# Fitting a minibinder to a Mycena BTB domain protein

A protein surface built largely from loops poses an awkward chemical problem. Greasy side chains lie among charges and exposed backbone, and a binder has to cover the former without leaving the latter stranded from water. The target here was such a surface on a BTB domain-containing protein from Mycena, and the binder had 67 residues.

Target sequence: MSSQKSESFSAPDADIVFQSCDGVLFSVHLANLQSHTDGFPPAEFSTEGEVCLLSESSSTLELLFQFIYRRRHPTLENLEFVELAALAEAAEKYQVYSAMNICAIRMKEWLPDHAAEILSYAARHDYPSLAAEAAPTLIDMTLAEVALILPPDILLSWRWMGKGSSRSRHPSQKRTSSFDSRSFMSRL

Starting binder: EFPASFLFEFFIFLWQFRRQGGRSLDEARRFLRRWVRRNPPPDPDLRDEFRNLSDAELRELARRFRR

Predicted structure:
């Protein structure tokens, strides 16, 4: 049997076909990609009808591609965090701006849960407000605990800010309210 | 010469590189290695094609996607 097709993205007039990493075919319109994203090649770049393999799962693409069409977009309120994070990374990768906005809002609502993952996301994609909201949860964690969660390049920037050390804490001074997201982001 | 999947992944890499202010071939080579490690294409043959790009191929592909 041939590859499974997305029921939502199988229009016969579609002019590009993507395949998810789990084998599902998505037929979409180049004009919609160009209108709603900056992360896909321009229309002048022909694929000659070849299927374009993407790294994302079908569950991620079923949500992502809805944001390039003129319709009511999903609110994403019922996603598990792992599903939200996958969609958010895909939206950033392909620059699907409306999806990026709602994903950032939903990530903020997960705080303080997943704070390290959200901080990593915010640092990598330049969300200083979200980084500032995630950071207080991490300030009291040891370096060993944070190292299990943050990627090495983010961990170096976090360590540079002096987080995870209790030696410089003063009893008369509230240290945990002092995370400087602009300084942290600038060092990335 | 290159499959469509490769060219789409290359465009995404190049767009990300340029968005961060990348300009030189040496910078592009370093960024590409990190990008493939963090965003591995699911097809091993595609990963090999990225790993084995010559400087000439990299320059030519970057020129194709110039705006």
């Amino acid at each position: 049997m041939s590859s499974q097709k997305s029921e939502s993205f199988s229009a016969p007039d579609a002019d590009i076909v993507f395949q998810s990493c789990d084998g599902v075919l998505f037929s979409v319109h180049l004009a919609n990609l160009q209108s709603h994203t900056d992360g896909f090649p321009p229309a002048e770049f022909s694929t000659e009808g070849e299927v374009c393999l993407l790294s994302e799962s079908s569950s991620t693409l079923e949500l992502l591609f809805q944001f390039i069409y003129r319709r009511r977009h999903p609110t994403l309120e019922n996603l598990e965090f792992v599903e939200l994070a996958a969609l958010a990374e895909a939206a950033e990768k392909y620059q699907v701006y409306s999806a990026m906005n709602i994903c950032a809002i939903r990530m903020k609502e997960w705080l303080p849960d997943h704070a390290a993952e959200i901080l990593s996301y915010a640092a990598r994609h330049d969300y200083p407000s979200l980084a500032a909201e995630a950071a207080p949860t991490l300030i009291d964690m040891t370096l060993a605990e944070v190292a299990l969660i943050l990627p090495p390049d983010i961990l170096l920037s976090w360590r540079w800010m002096g987080k995870g050390s209790s030696r410089s804490r003063h009893p008369s001074q509230k240290r945990t309210s002092s995370f400087d997201s602009r300084s942290f982001m600038s060092r990335l | 010469e290159f499959p469509a999947s490769f060219l789409f992944e290359f465009f995404i890499f190049l767009w990300q590189f340029r968005r961060q202010g990348g300009r030189s071939l040496d910078e592009a080579r370093r960024f590409l290695r990190r990008w493939v490690r963090r965003n591995p294409p699911p097809d091993p043959d595609l990963r090999d094609e990225f790993r084995n790009l010559s400087d000439a191929e990299l320059r030519e592909l970057a020129r194709r996607f110039r705006r």

All structures and outcomes were computed, so the effect of each replacement was a prediction and never a measurement. Each variant was built on the best design so far, called the reference, and compared with it.

1. The first variant combined Ala4Ile in the binder's first helix with Trp35Tyr in its second. Neither old residue had contacts to speak of, since the starting design could not be placed reliably on the target. The variant was predicted to perform better and became the reference. Ile4 lay against the target's Phe45, Thr47 and Glu50, while Tyr35 only grazed its Lys93. The larger nonpolar side chain at position 4 may have provided a foothold, though the two replacements were not tested apart.

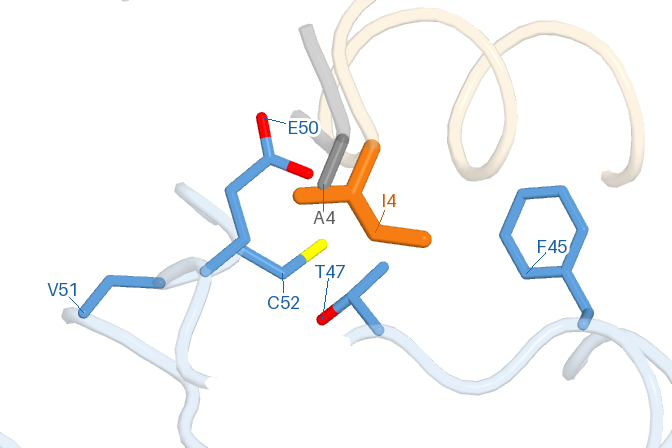
Ala4Ile beside the target's Phe45, Thr47 and Glu50, with the old side chain in gray, the new one in orange and target residues in blue. These views use one predicted model apiece and draw its polar contacts as dashes; the discussion ignores those that don't recur across predictions.

2. Phe11Tyr and Trp15Arg changed two first-helix residues: Phe11 had covered the target loop from Gly39 to Pro42, and Trp15 had leaned on the target's Asp38. The pair presumably made a superior binder, and both were kept. Tyr11 covered the same loop, while Arg15 formed a salt bridge with Asp38 and a hydrogen bond to its backbone. A positive charge plausibly suited that acidic neighbor better than an indole ring did.

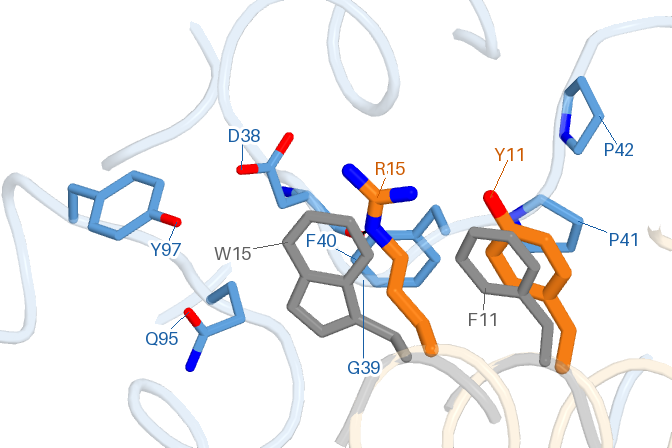
Phe11Tyr and Trp15Arg with the target loop from Asp38 to Pro42.

3. Tyr11Phe removed the hydroxyl from the ring over the target's Gly39 to Pro42, and Gln16Phe replaced a first-helix residue that brushed the target's Lys93. The variant lost predicted affinity and was dropped. Phe11 kept the same partners, and Phe16 only skimmed the target's Glu92 and Lys93. A greasy ring beside two charges probably earned little, but the contacts did not settle the cause.

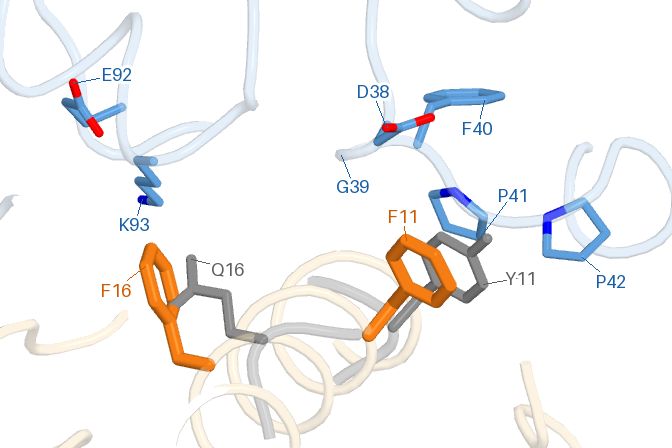
Tyr11Phe and Gln16Phe with the target's Gly39 to Pro42, Glu92 and Lys93.

4. Ile4Arg alone replaced the side chain resting on the target's Phe45 and Glu50. In the model, it performed worse than the reference, so Ile4 stayed. Arg4 reached the target's Thr47 and hydrogen-bonded to its Ser46 backbone. However, binder Ser5 lost its hydrogen bond to the target's Leu53, and binder Phe8 came away from the target's Phe45 and Tyr94. The long, charged side chain seemed to unseat its neighbors.

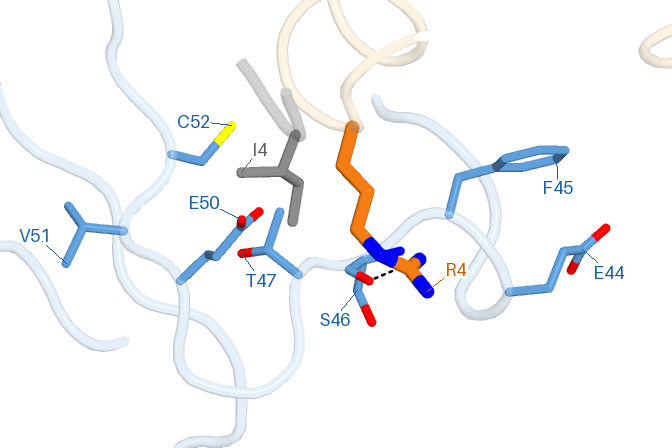
Ile4Arg among the target's Phe45, Ser46, Thr47 and Glu50.

5. Ser5Ala came with Arg15Glu. Ser5, in the first helix, had hydrogen-bonded to the target's Leu53 backbone, and Arg15 had paired with the target's Asp38. The result was presumably a far inferior binder, and it was discarded. No reliable bound arrangement remained. Alanine has no hydroxyl to offer and glutamate should repel Asp38, so either could have contributed.

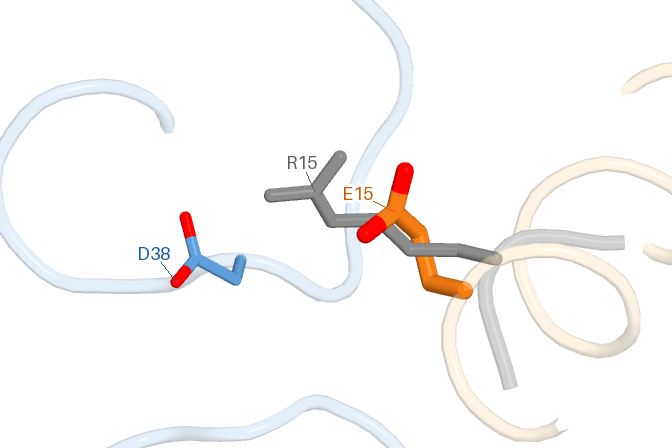
Arg15Glu next to the target's Asp38.

6. Asp43Ser changed a binder loop residue that had only fleeting contact with the target's Leu53. The variant gained predicted affinity and became the reference. Ser43 had no lasting target contact, and binder Arg19 lost a hydrogen bond to the target's Gln95, so the contacts did not explain the gain. Removing a charge near a nonpolar residue may have helped.

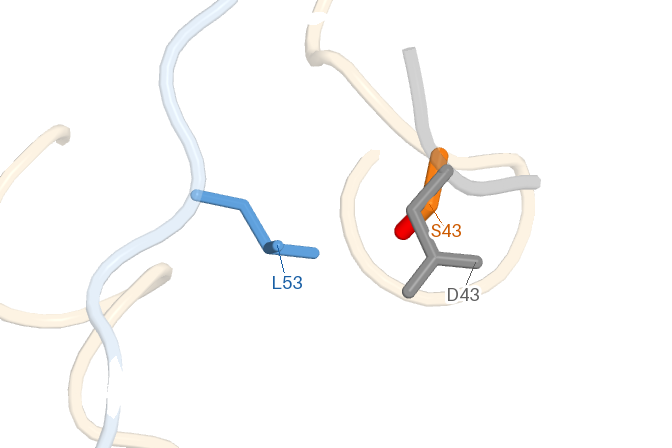
Asp43Ser near the target's Leu53.

7. Tyr11Phe returned, now with Pro40Ile. Tyr11 had rested on the target's Phe40, Pro41 and Pro42, while Pro40, in the binder's loop, had made a backbone hydrogen bond to the target's Ser55. The modelled variant performed far worse and was set aside. Phe11 still covered its patch, but Ile40 lost contact. Binder Asn39 took over the bond to Ser55, and binder Pro42 left the target's Leu53 and Leu54. Proline's rigidity may have been holding the loop in register.

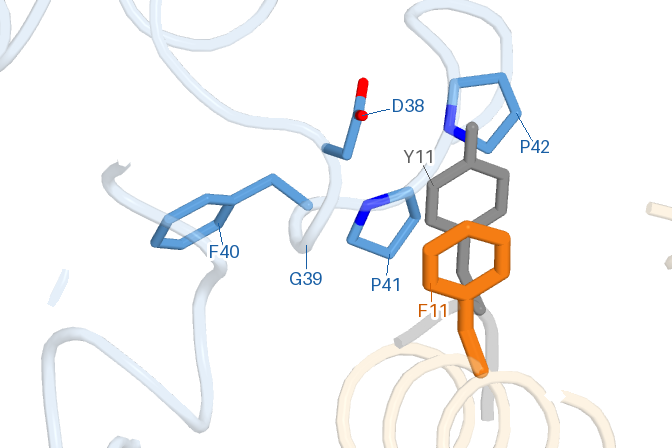
Tyr11Phe over the target's Gly39, Phe40, Pro41 and Pro42.

8. Arg15Glu was paired with Pro42Phe, altering the salt bridge to the target's Asp38 and the loop proline seated on the target's Leu53 and Leu54. Predicted binding was far inferior, and neither was kept. Glu15 hardly met Asp38, and Phe42 shifted to the target's Cys21 and Ser55. Charge repulsion and a displaced loop were both plausible causes.

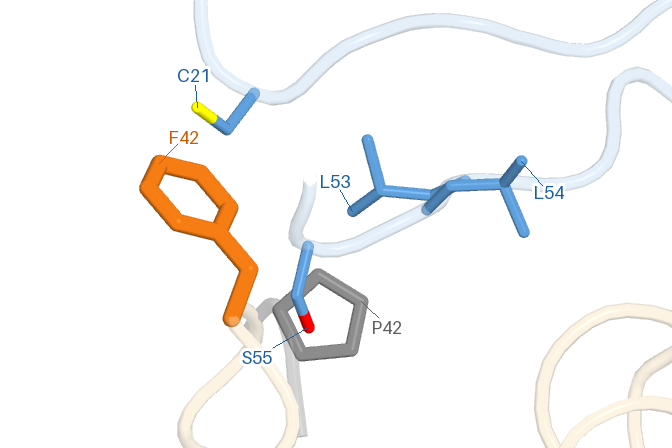
Pro42Phe with the target's Cys21, Leu53, Leu54 and Ser55.

9. Ile4Leu and Arg15Ile replaced the binder's contacts with the target's Phe45, Thr47 and Glu50 at one spot and Asp38 at the other. The variant roughly kept its predicted affinity, leaving the reference unchanged. Leu4 retained those partners, added the target's Cys52 and made a backbone hydrogen bond to Glu50, while Ile15 scarcely reached Asp38. Either the salt bridge was dispensable or Leu4 made up for it.

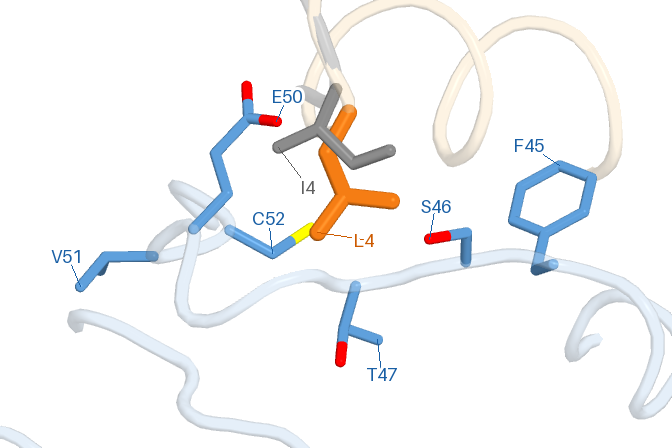
Ile4Leu with the target's Phe45, Thr47, Glu50 and Cys52.

10. Leu7Lys and Phe8Tyr altered adjacent first-helix residues. Leu7 had touched the target's Phe45, and Phe8 had sat among its Phe18, Phe40, Pro41, Cys52, Leu54 and Tyr94. The variant was computed to perform on par with the reference and was not adopted. Lys7 only grazed Phe45, but binder Tyr11 moved onto it. Tyr8 traded Leu54 and Tyr94 for the target's Ile16, suggesting that this nonpolar pocket could accept either ring.

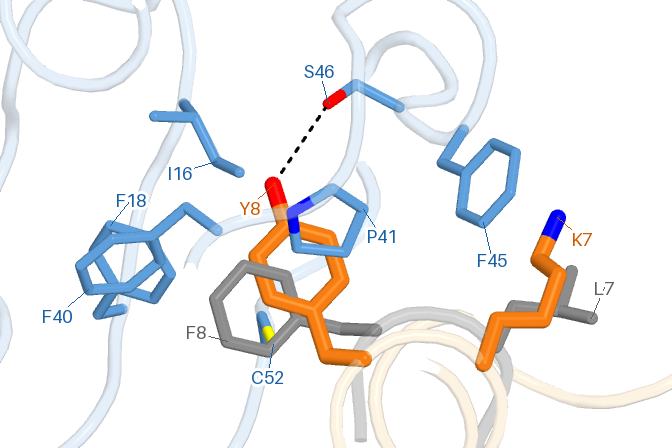
Phe8Tyr and Leu7Lys with the target's Ile16, Phe18, Phe40 and Phe45.

11. Ser5Ile and Ile12His replaced the hydrogen-bonding partner of the target's Leu53 and a first-helix residue lying on the target's Lys93 and Tyr94. They presumably made the binder far inferior, and were rejected. The model could no longer place it with confidence. Both variants lacking Ser5 had now ended this way, hinting that its hydroxyl mattered, although a bulky, polar His12 could also have been responsible.

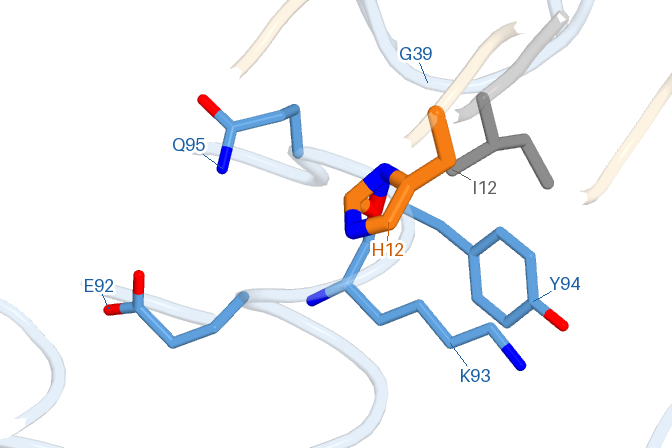
Ile12His beside the target's Lys93 and Tyr94.

12. Ile12Pro alone changed the residue on the target's Lys93 and Tyr94. The variant gained a great deal of predicted affinity and became the reference. Pro12 kept both partners, but the helix settled differently: binder Phe8 reached the target's Ile16, and binder Ile4 exchanged the target's Phe45 and Thr47 for its Ser46. Proline usually disrupts helices, yet here its compact ring, or a small bend, may have improved the fit.

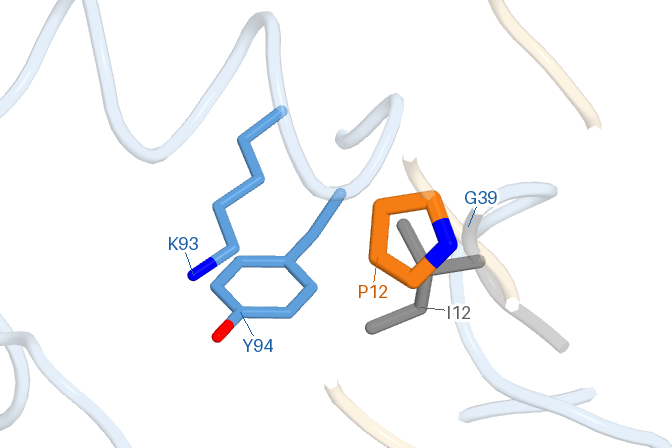
Ile12Pro with the target's Gly39, Lys93 and Tyr94.

13. Ile4Arg was combined with Tyr11Leu. Ile4 had been touching the target's Ser46, Glu50 and Cys52, and Tyr11 had spanned its Gly39 to Pro42. The variant was predicted to perform far worse and was dropped. Arg4 formed a salt bridge with Glu50, but Leu11 reached only the target's Pro41, and binder Arg15 lost its bridge to the target's Asp38. Leucine probably could not stand in for a broad ring, though Arg4 had also hurt on its own.

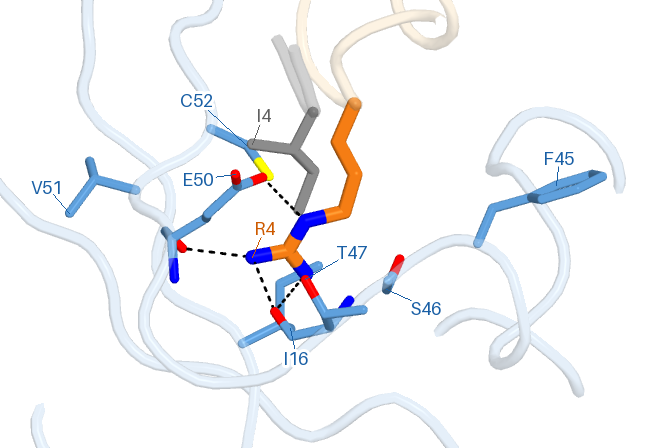
Ile4Arg with the target's Phe45, Ser46, Glu50 and Cys52.

14. Ile4Gln put an amide where isoleucine had met the target's Ser46, Glu50 and Cys52. This presumably left the binder on par with the reference, and Ile4 was retained. Gln4 still touched Ser46 and Cys52 and hydrogen-bonded to the backbone of the target's Thr47 and Glu50. The position apparently accepted a medium-sized neutral side chain, polar or not.

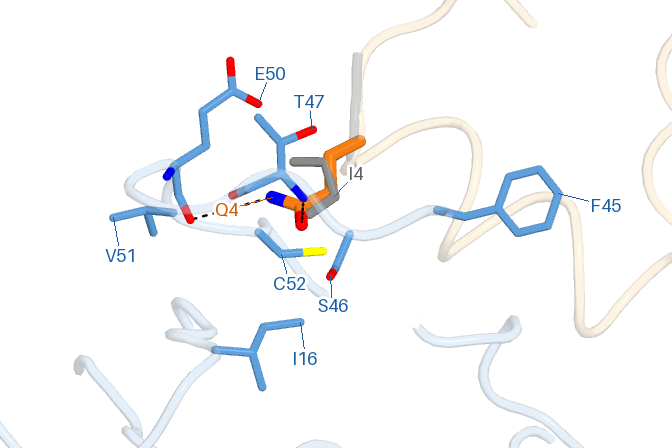
Ile4Gln with the target's Ser46, Thr47, Glu50 and Cys52.

15. Leu7Tyr came with Pro41Leu in the binder's loop. Leu7 by now only brushed the target's Pro41 and Phe45, and the binder's own Pro41 had no lasting contact. The variant gained predicted affinity, and both were carried forward. Tyr7 settled against Phe45, while Leu41 just reached the target's Ser55. Binder Glu9 and Arg38 also moved away from like charges on the target, Glu56 and Arg124. Aromatic packing and reduced repulsion may both have helped.

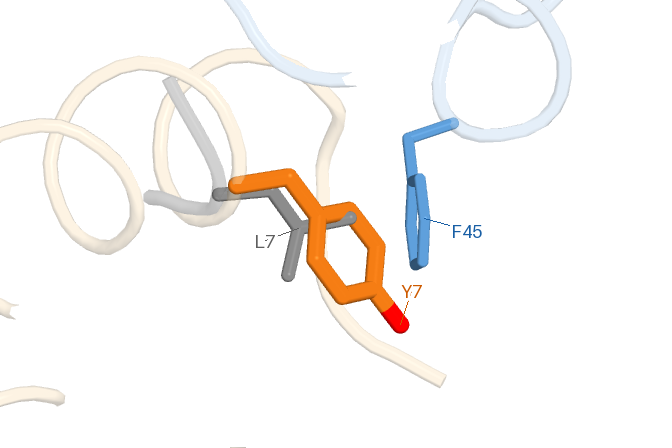
Leu7Tyr beside the target's Phe45.

16. Pro40Leu and Arg67Tyr replaced the loop proline whose backbone bonded to the target's Ser55 and the terminal arginine paired with the target's Asp38. In the model, the variant performed far worse and was discarded. Leu40 kept the backbone bond, but Tyr67 made no lasting contact. The lost salt bridge and a looser loop were both candidate causes.

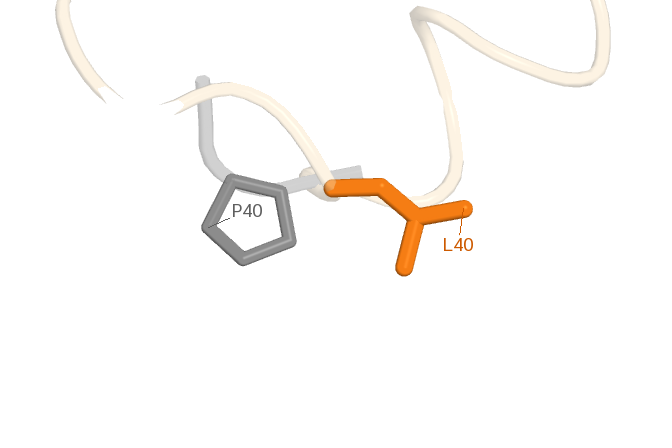
Pro40Leu, with no target residue close enough to be drawn.

The best design was variant 15, carrying Ala4Ile, Leu7Tyr, Phe11Tyr, Ile12Pro, Trp15Arg, Trp35Tyr, Pro41Leu and Asp43Ser. It was predicted to bind far better than the start, with a confidently modelled interface.

Final binder: EFPISFYFEFYPFLRQFRRQGGRSLDEARRFLRRYVRRNPLPSPDLRDEFRNLSDAELRELARRFRR

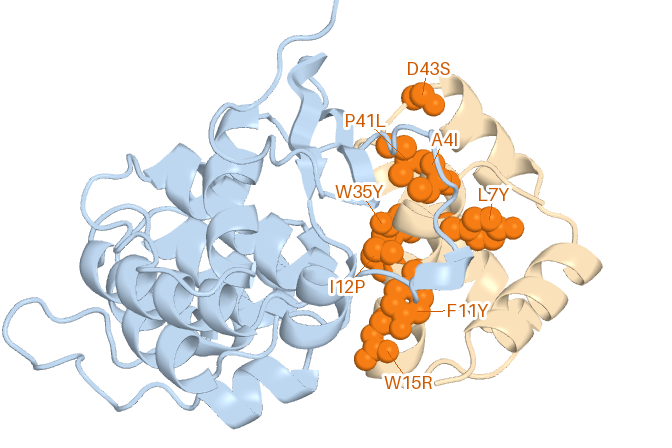
The final complex, with the target in pale blue, the binder in pale orange and side chains that differ from the start as orange spheres.

For this target, the predictions favored a first helix that laid aromatic rings on the nonpolar patches: Phe8 in the pocket lined by the target's Ile16, Phe18 and Phe40, Tyr11 across its Gly39 to Pro42, and Tyr7 on its Phe45, backed by binder Phe65. They favored a medium-sized neutral residue at binder position 4 and, most clearly, proline at position 12, against the target's Lys93 and Tyr94.

Around that core, the favored design placed binder Ser5 at the target's Leu53 backbone, Arg15 and Arg67 at its Asp38, Glu9 at its Lys93 and Arg19 at its Gln95. The binder's Pro40 and Pro42 held a loop against the target's Leu53 to Ser55.

The predictions argued against arginine at position 4, which hurt even alone. On the weaker evidence of paired replacements, they also argued against glutamate at 15, anything but tyrosine among the residues tried at 11, and giving up Ser5, Pro40, Pro42 or Arg67.